Student: A glutamate in a helix, just ahead of a hydrophobic strand, catches my eye on this target, a DUF1508 domain-containing protein from Gammaproteobacteria.

The target sequence: MAARYVLSRSGSQFHFVLKAGNNEIILQGERYTTKQNALSGIASVRANSLYEDRYLLKNAVNGQPMFNLMAANGLVIGTSETYTSAGARENAIRSVMTNGPEAPIDDQS

The starting nanobody: QVQLQESGGGLVQAGGSLRLSCTTSGRTSDVSVYSWFRQAPGEEREFVGAIWRISGRTDYADSVKGRFTISRDNAKNTFYLQMNSLKTEDTAVYYCAAGSWSSNYPSVEYDYWGQGTQVTVSS

Predicted structure:
């Protein structure tokens, strides 16, 4: 499978995820009231995913490693799942850095 | 906890070269950026350069660009500052530092620091 943004509907809202070539979700977008805003969210992830300083390392409430991807102004534009190790988080960050800038959009909305 | 230890400081003549080492240990998976800072007597700590842990990208203060290079050896848990074309203005205590994030390398964003190593450049 190729890496891709999957844009879909959830009720009246739009949502995207970034999937790696192994079909795992490596980043989840926000929820958007319009398709155009969801597409702008994808564009923001493309623009920011290159830069390691846009990734905020954090732990979930249960202590599991996770990360946020941030725009230059500090707004969260993507959220990871939680991982069982810091190494798995690091691999996911590398995958987002590699795939985020250029992955095509799979529009399922 | 992350521990940092500098080595390699000393006395060198202007125009000369010196390589500093920073050995890292502990929970380094929480570190995103490693950096070198320096401090002359009576001055604030000054950013010298950084290396990002995941990407390996480097950034340098304008005053040292083209003369100083940061590299790393992950097998030895060590990063280096190669200082070439040294000037008397480079005389300072050099510190290595580590942080979980930095926007523009202010010293306040770094959580872990070494003890410092003296570099003295004589004319």
């Amino acid at each position: 499978m190729a890496a891709r943004y999957v844009l879909s509907r959830s009720g009246s809202q739009f949502h995207f995820v970034l999937k790696a070539g192994n079909n795992e979700i490596i980043l989840q977008g926000e929820r958007y009231t319009t398709k155009q805003n969801a597409l702008s969210g994808i564009a923001s992830v493309r623009a920011n995913s290159l830069y390691e300083d846009r990734y905020l390392l954090k732990n979930a409430v249960n202590g599991q490693p996770m990360f946020n991807l941030m725009a230059a102004n500090g707004l969260v534009i993507g959220t990871s799942e939680t991982y069982t190790s810091a190494g798995a988080r690091e691999n996911a960050i590398r995958s987002v850095m590699t795939n985020g800038p250029e992955a095509p959009i799979d529009d399922q909305s | 906890q992350v521990q940092l230890q500098e080595s390699g400081g000393g006395l060198v003549q202007a125009g000369g070269s010196l390589r500093l080492s920073c050995t890292t240990s502990g929970r380094t998976s929480d570190v995103s950026v490693y950096s070198w800072f320096r401090q002359a007597p009576g001055e604030e700590r000054e950013f010298v350069g950084a290396i990002w842990r995941i990407s390996g990208r480097t950034d340098y203060a304008d005053s040292v660009k083209g003369r100083f290079t940061i590299s790393r050896d992950n097998a030895k848990n060590t990063f280096y500052l190669q200082m070439n074309s040294l000037k008397t203005e480079d005389t300072a205590v050099y510190y290595c530092a580590a942080g979980s994030w930095s926007s523009n390398y202010p010293s306040v964003e770094y959580d872990y620091w070494g003890q410092g190593t003296q570099v003295t450049v004589s004319s």

Tutor: That is target Glu52, numbering sequentially along each chain, the nanobody included. All the structures and binding effects we discuss are computed, and none is measured.

Student: Should the W52K, S55K and R57L variant be considered a downgrade from the start?

Tutor: Yes, a predicted downgrade. CDR2 trades an aromatic ring, a hydroxyl and an arginine for lysines and a leucine. Neither design has a reliable pose to explain the result. The start remains the reference, our best design so far.

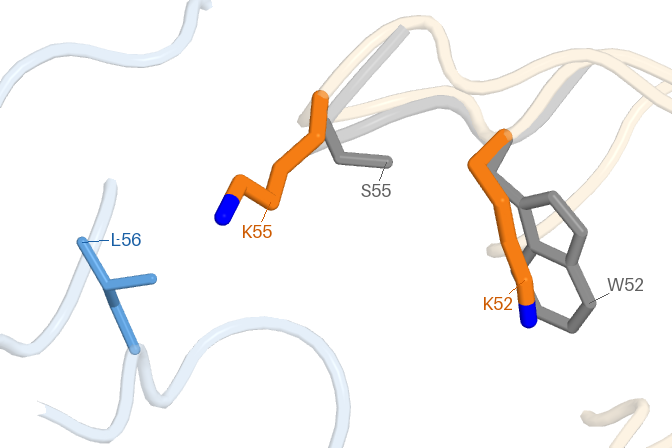
S55K and W52K near target Leu56, with the old binder laid onto the new pose, old side chains gray, new ones orange and target residues blue. Throughout, dashed lines are the polar contacts of just the one model drawn; the text follows the consensus of the predictions, so the two can differ.

Student: Explain briefly how S29F with I54E changes binding.

Tutor: It erodes predicted binding. CDR1 gains a ring and CDR2 an acid, but the docking stays too uncertain to say why.

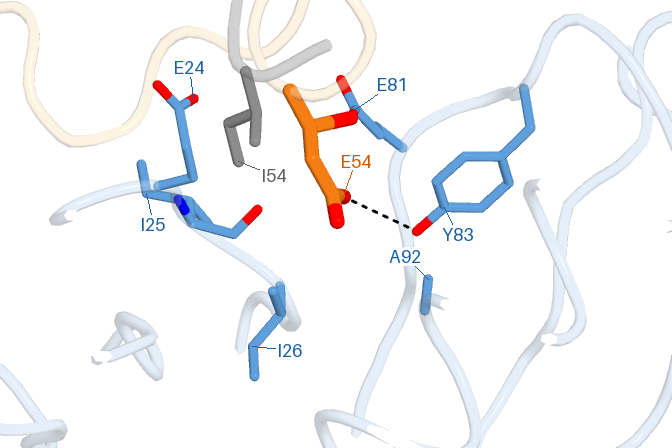
I54E near target Glu24, Ile25, Ile26, Glu81, Tyr83 and Ala92, with the old binder overlaid on the new pose.

Student: What's the binding outcome of D30S with S55Y?

Tutor: A computed reduction. CDR1 loses a negative charge and CDR2 gains bulk, with no dependable contacts to interpret.

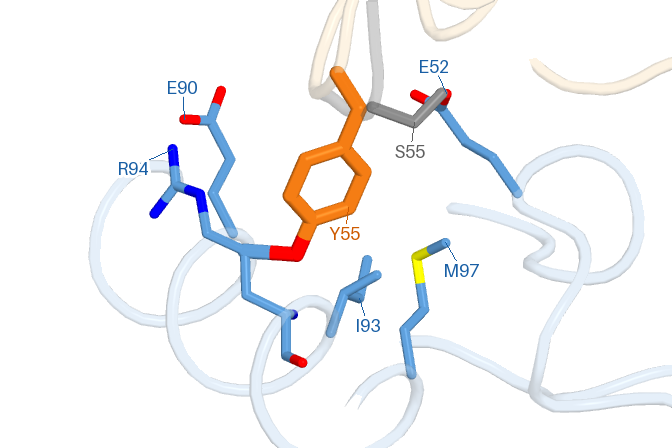
S55Y with target Glu52, Glu90, Ile93, Arg94 and Met97.

Student: Will D30R, W52L and W101R let the binder engage more strongly?

Tutor: No, less strongly, by prediction. CDR2 and CDR3 each lose a tryptophan's broad surface and positive charge rises, but the pose remains unresolved.

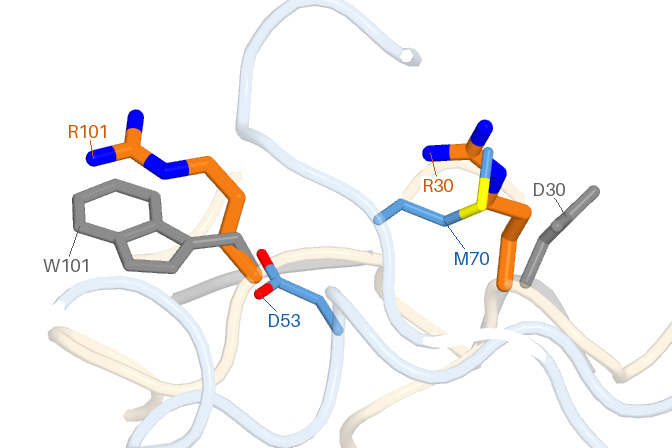
W101R and D30R near target Asp53 and Met70, with the old binder overlaid on the new pose.

Student: How do W52K, R53K and S55F look for binding?

Tutor: Poor; modelled binding deteriorates. Lysines and a phenylalanine in CDR2 bring no settled placement, so the cause is unclear.

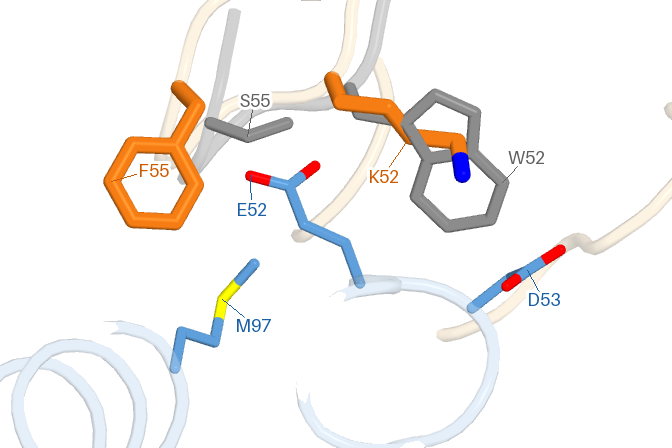
S55F and W52K with target Glu52, Asp53 and Met97.

Student: Does S55E with R57P favour or disfavour binding?

Tutor: It disfavours predicted binding. CDR2 gains an acid and a backbone-restricting proline, again without trustworthy contacts.

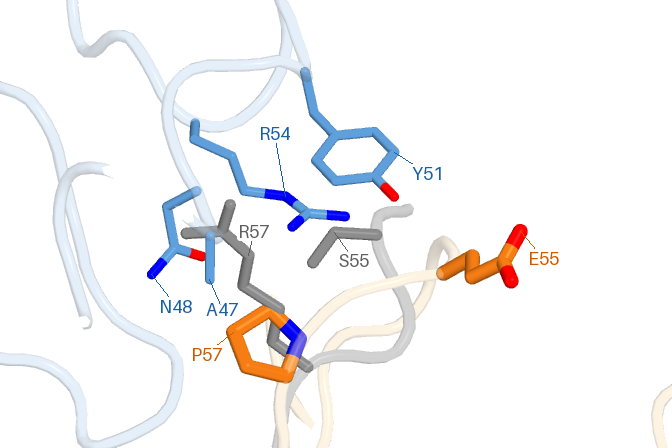
S55E and R57P near target Ala47, Asn48, Tyr51 and Arg54, with the old binder overlaid on the new pose.

Student: Is the S29R, S32F, W52V and R57Q variant a downgrade?

Tutor: Yes, a computed downgrade. Side chains grow in CDR1 and shrink in CDR2, though where they land is uncertain. The start is still the reference.

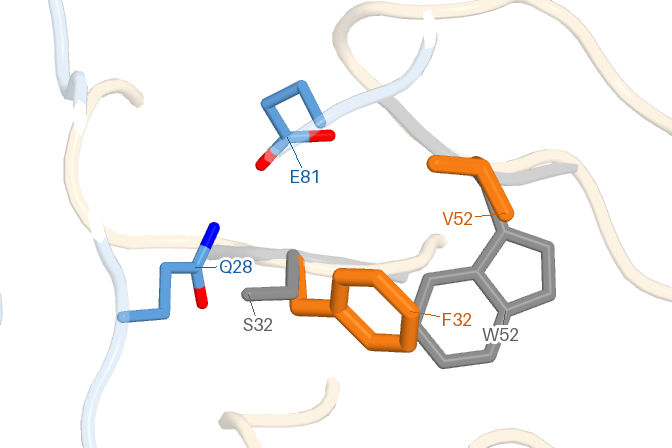
S32F and W52V near target Gln28 and Glu81, with the old binder overlaid on the new pose.

Student: How do W52Y, S55T, S102G and S103R change binding?

Tutor: They boost predicted binding, and a credible pose appears. In CDR2, Tyr52 rests against target Glu52 and Asp53. Binder Thr55 hydrogen-bonds to that glutamate through backbone and side chain and touches target Met97, a mixed setting that suits its hydroxyl and methyl.

In CDR3, Gly102 grazes target Asp53, and Arg103 hydrogen-bonds to the backbone of target Ala72. All four edits enter the reference, with no way to apportion credit.

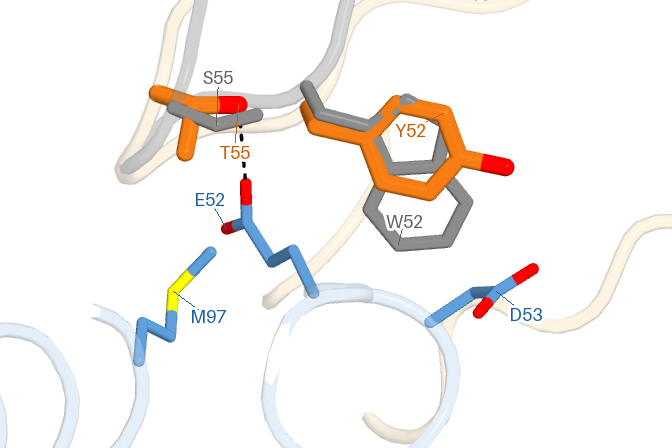
S55T and W52Y with target Glu52, Asp53 and Met97.

Student: What's the outcome of R57V with E109L?

Tutor: A predicted improvement, and both carry forward. Charged residues in CDR2 and CDR3 become hydrophobic, but neither position steadily touches the target before or after, so contacts don't explain this round.

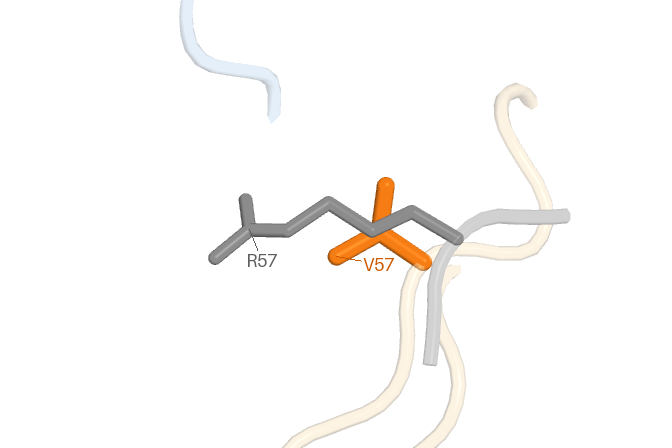
R57V, with no target residue close enough to draw.

Student: Will D30R, R53G and I54V make it engage more strongly?

Tutor: No, far less strongly by prediction, and the pose becomes unreliable. In the reference, binder Asp30 forms a salt bridge with target Arg89, and binder Arg53 with target Glu90. Binder Ile54 nestles among target Glu52, Glu90, Ile93 and Arg94. Reversing one charge, deleting another and trimming the isoleucine could each hurt.

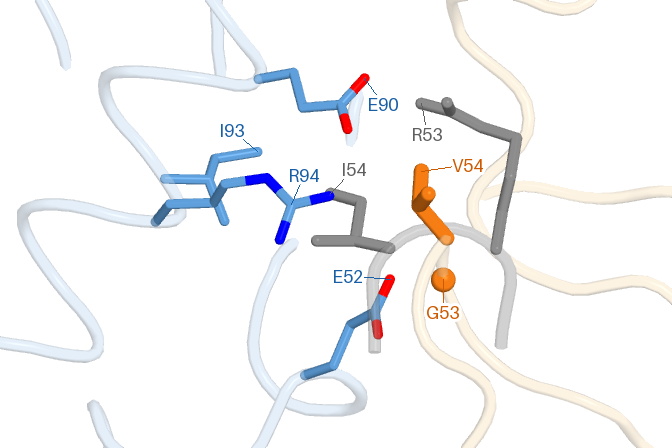
I54V and R53G laid onto the earlier pose, with target Glu52, Glu90, Ile93 and Arg94.

Student: How do D30Y, V31F and I54Y look?

Tutor: Very poor; modelled binding deteriorates sharply, leaving no dependable pose. Tyrosine cannot replace the charge of binder Asp30. Rings may also crowd the snug site of binder Ile54 and the spot where binder Val31 brushes target Leu57.

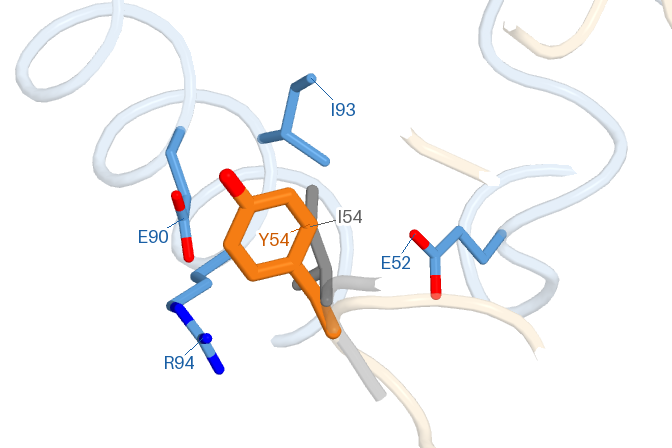
I54Y laid onto the earlier pose, with target Glu52, Glu90, Ile93 and Arg94.

Student: Comment on whether Y52R with W101N favours binding.

Tutor: It disfavours predicted binding. Binder Arg52 still lies against target Glu52 and Asp53. Binder Trp101, however, covers target Leu56 and Met70 and hydrogen-bonds to the Asp53 backbone, whereas asparagine only skims target Tyr55 and Leu56. Losing that hydrophobic cover is the likelier cause, though it isn't isolated.

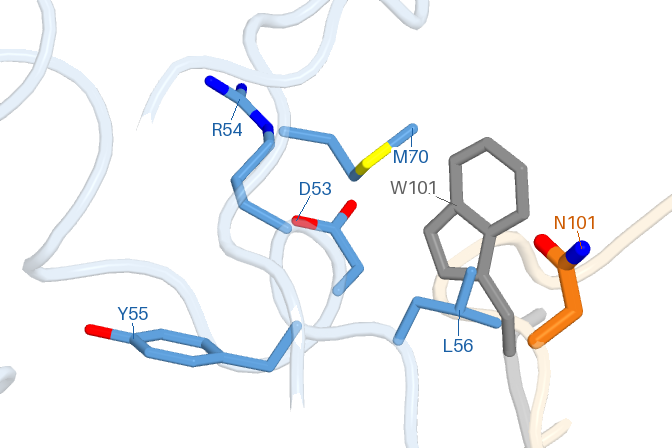
W101N with target Asp53, Arg54, Tyr55, Leu56 and Met70.

Student: Is the S29T, D30E, Y52W and R53K variant a downgrade from the reference?

Tutor: Yes, a large predicted downgrade. Binder Trp52 keeps the tyrosine's partners, but Glu30 and Lys53 lose the salt bridges, and Thr29 trades a backbone hydrogen bond to target Arg89 for contact with target Ala86. Binder Ser32 also loses its packing, and Ser100 its backbone bond, with target Leu57. The charges are preserved, so reach and shape probably matter too.

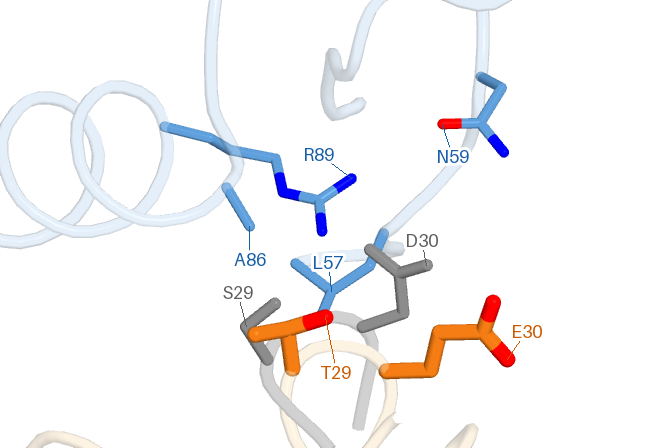
S29T and D30E with target Leu57, Asn59, Ala86 and Arg89.

Student: How do S32A, V57R and S107P change binding?

Tutor: They boost computed binding and join the reference. Binder Ala32 meets target Leu57 as serine does, perhaps suiting it better without a hydroxyl. The restored binder Arg57 just brushes target Glu52, and binder position 107 makes no lasting contact either way.

Elsewhere, binder Gly102 and Arg103 gain backbone-to-backbone hydrogen bonds with target Tyr55 and Asp53 respectively, and binder Asp30 bonds to target Asn59. That may outweigh the packing lost between binder Ile54 and target Glu52, and between binder Ser100 and target Leu57.

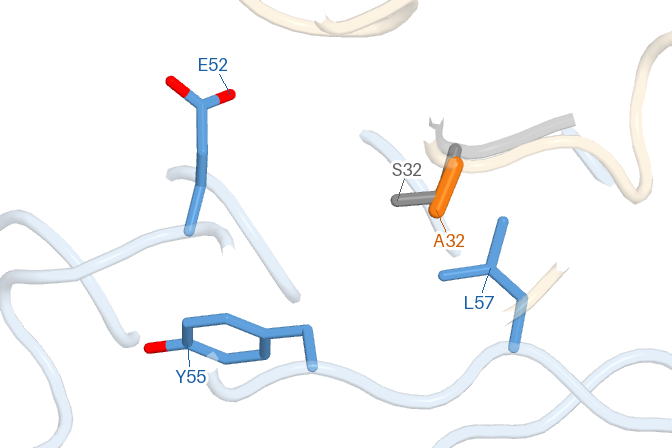
S32A with target Glu52, Tyr55 and Leu57.

Student: What's the outcome of Y34F with Y105R?

Tutor: A modelled improvement, and both are kept. CDR1 sheds a hydroxyl and CDR3 gains a charge. Neither position has a persistent target contact before or after, so the gain is unexplained.

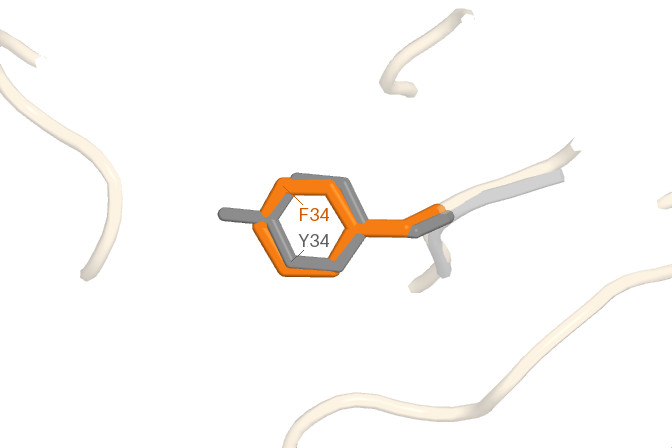
Y34F, with no target residue close enough to draw.

Student: Will S29W, S100I and G102H strengthen engagement?

Tutor: No, predicted binding is far weaker, with no reliable pose. All three reference residues hydrogen-bond through their backbones: binder Ser29 to target Arg89, Ser100 to target Leu57, and Gly102 to target Tyr55. Larger side chains plausibly block such a close approach.

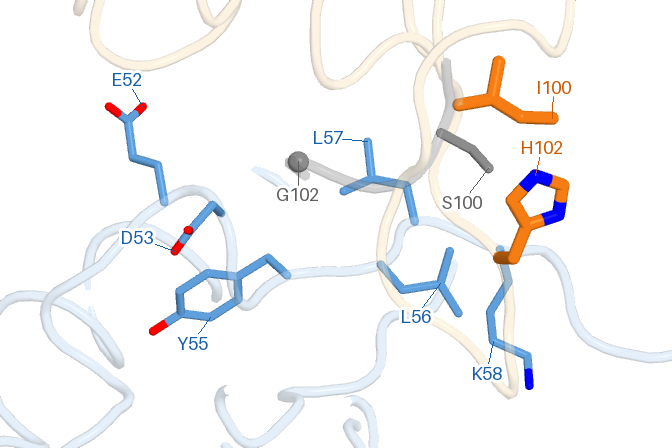
G102H and S100I laid onto the earlier pose, with target Glu52, Asp53 and Tyr55 through Lys58.

Student: Does Y52F with R103P favour or disfavour binding?

Tutor: It disfavours computed binding. Binder Phe52 keeps the tyrosine's packing, but Pro103 loses the backbone bond to target Asp53, possibly because proline has no amide hydrogen. The hydrogen bonds from binder Trp101 and Gly102 disappear too. The reference stands.

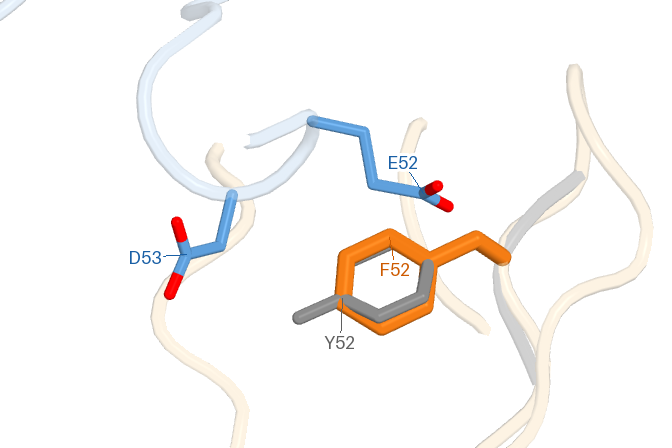
Y52F with target Glu52 and Asp53.

Student: Which design is best overall?

Tutor: The one carrying S32A, Y34F, W52Y, S55T, S102G, S103R, Y105R, S107P and E109L. Its predicted binding is far better than the start's, with moderate confidence in the interface.

Its sequence: QVQLQESGGGLVQAGGSLRLSCTTSGRTSDVAVFSWFRQAPGEEREFVGAIYRITGRTDYADSVKGRFTISRDNAKNTFYLQMNSLKTEDTAVYYCAAGSWGRNRPPVLYDYWGQGTQVTVSS

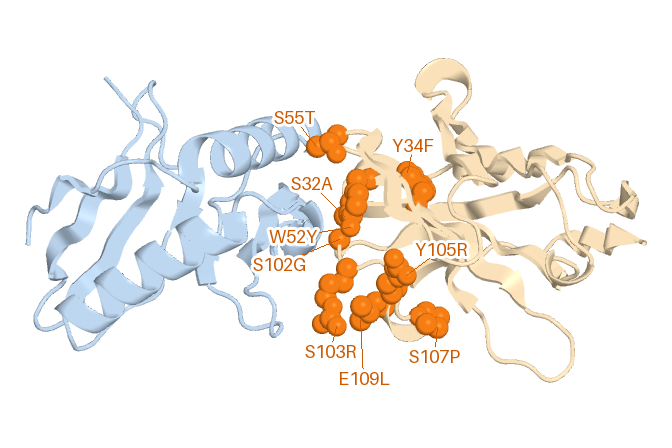
The final complex, with the target pale blue, the binder pale orange and side chains that differ from the start as orange spheres.

Student: So what does this target want from a binder?

Tutor: The predictions favour a CDR3 whose backbone, at positions 100, 102 and 103, pairs with target Leu57, Tyr55 and Asp53. Small residues suit binder positions 100 and 102, with Trp101 between them covering target Leu56, Met70 and Gly74.

On the helices, they favour binder Asp30 and Arg53 opposite target Arg89 and Glu90, and binder Ile54 against target Glu90, Ile93 and Arg94. Binder Tyr52 and Thr55 supply a ring and a hydroxyl for target Glu52, while small residues fit at binder positions 29 and 32.

They disfavour bulk at those small positions, proline at binder 103, loss of the tryptophan, and even charge-preserving swaps at the salt bridges. Every round combines edits, so each single-position preference remains an inference.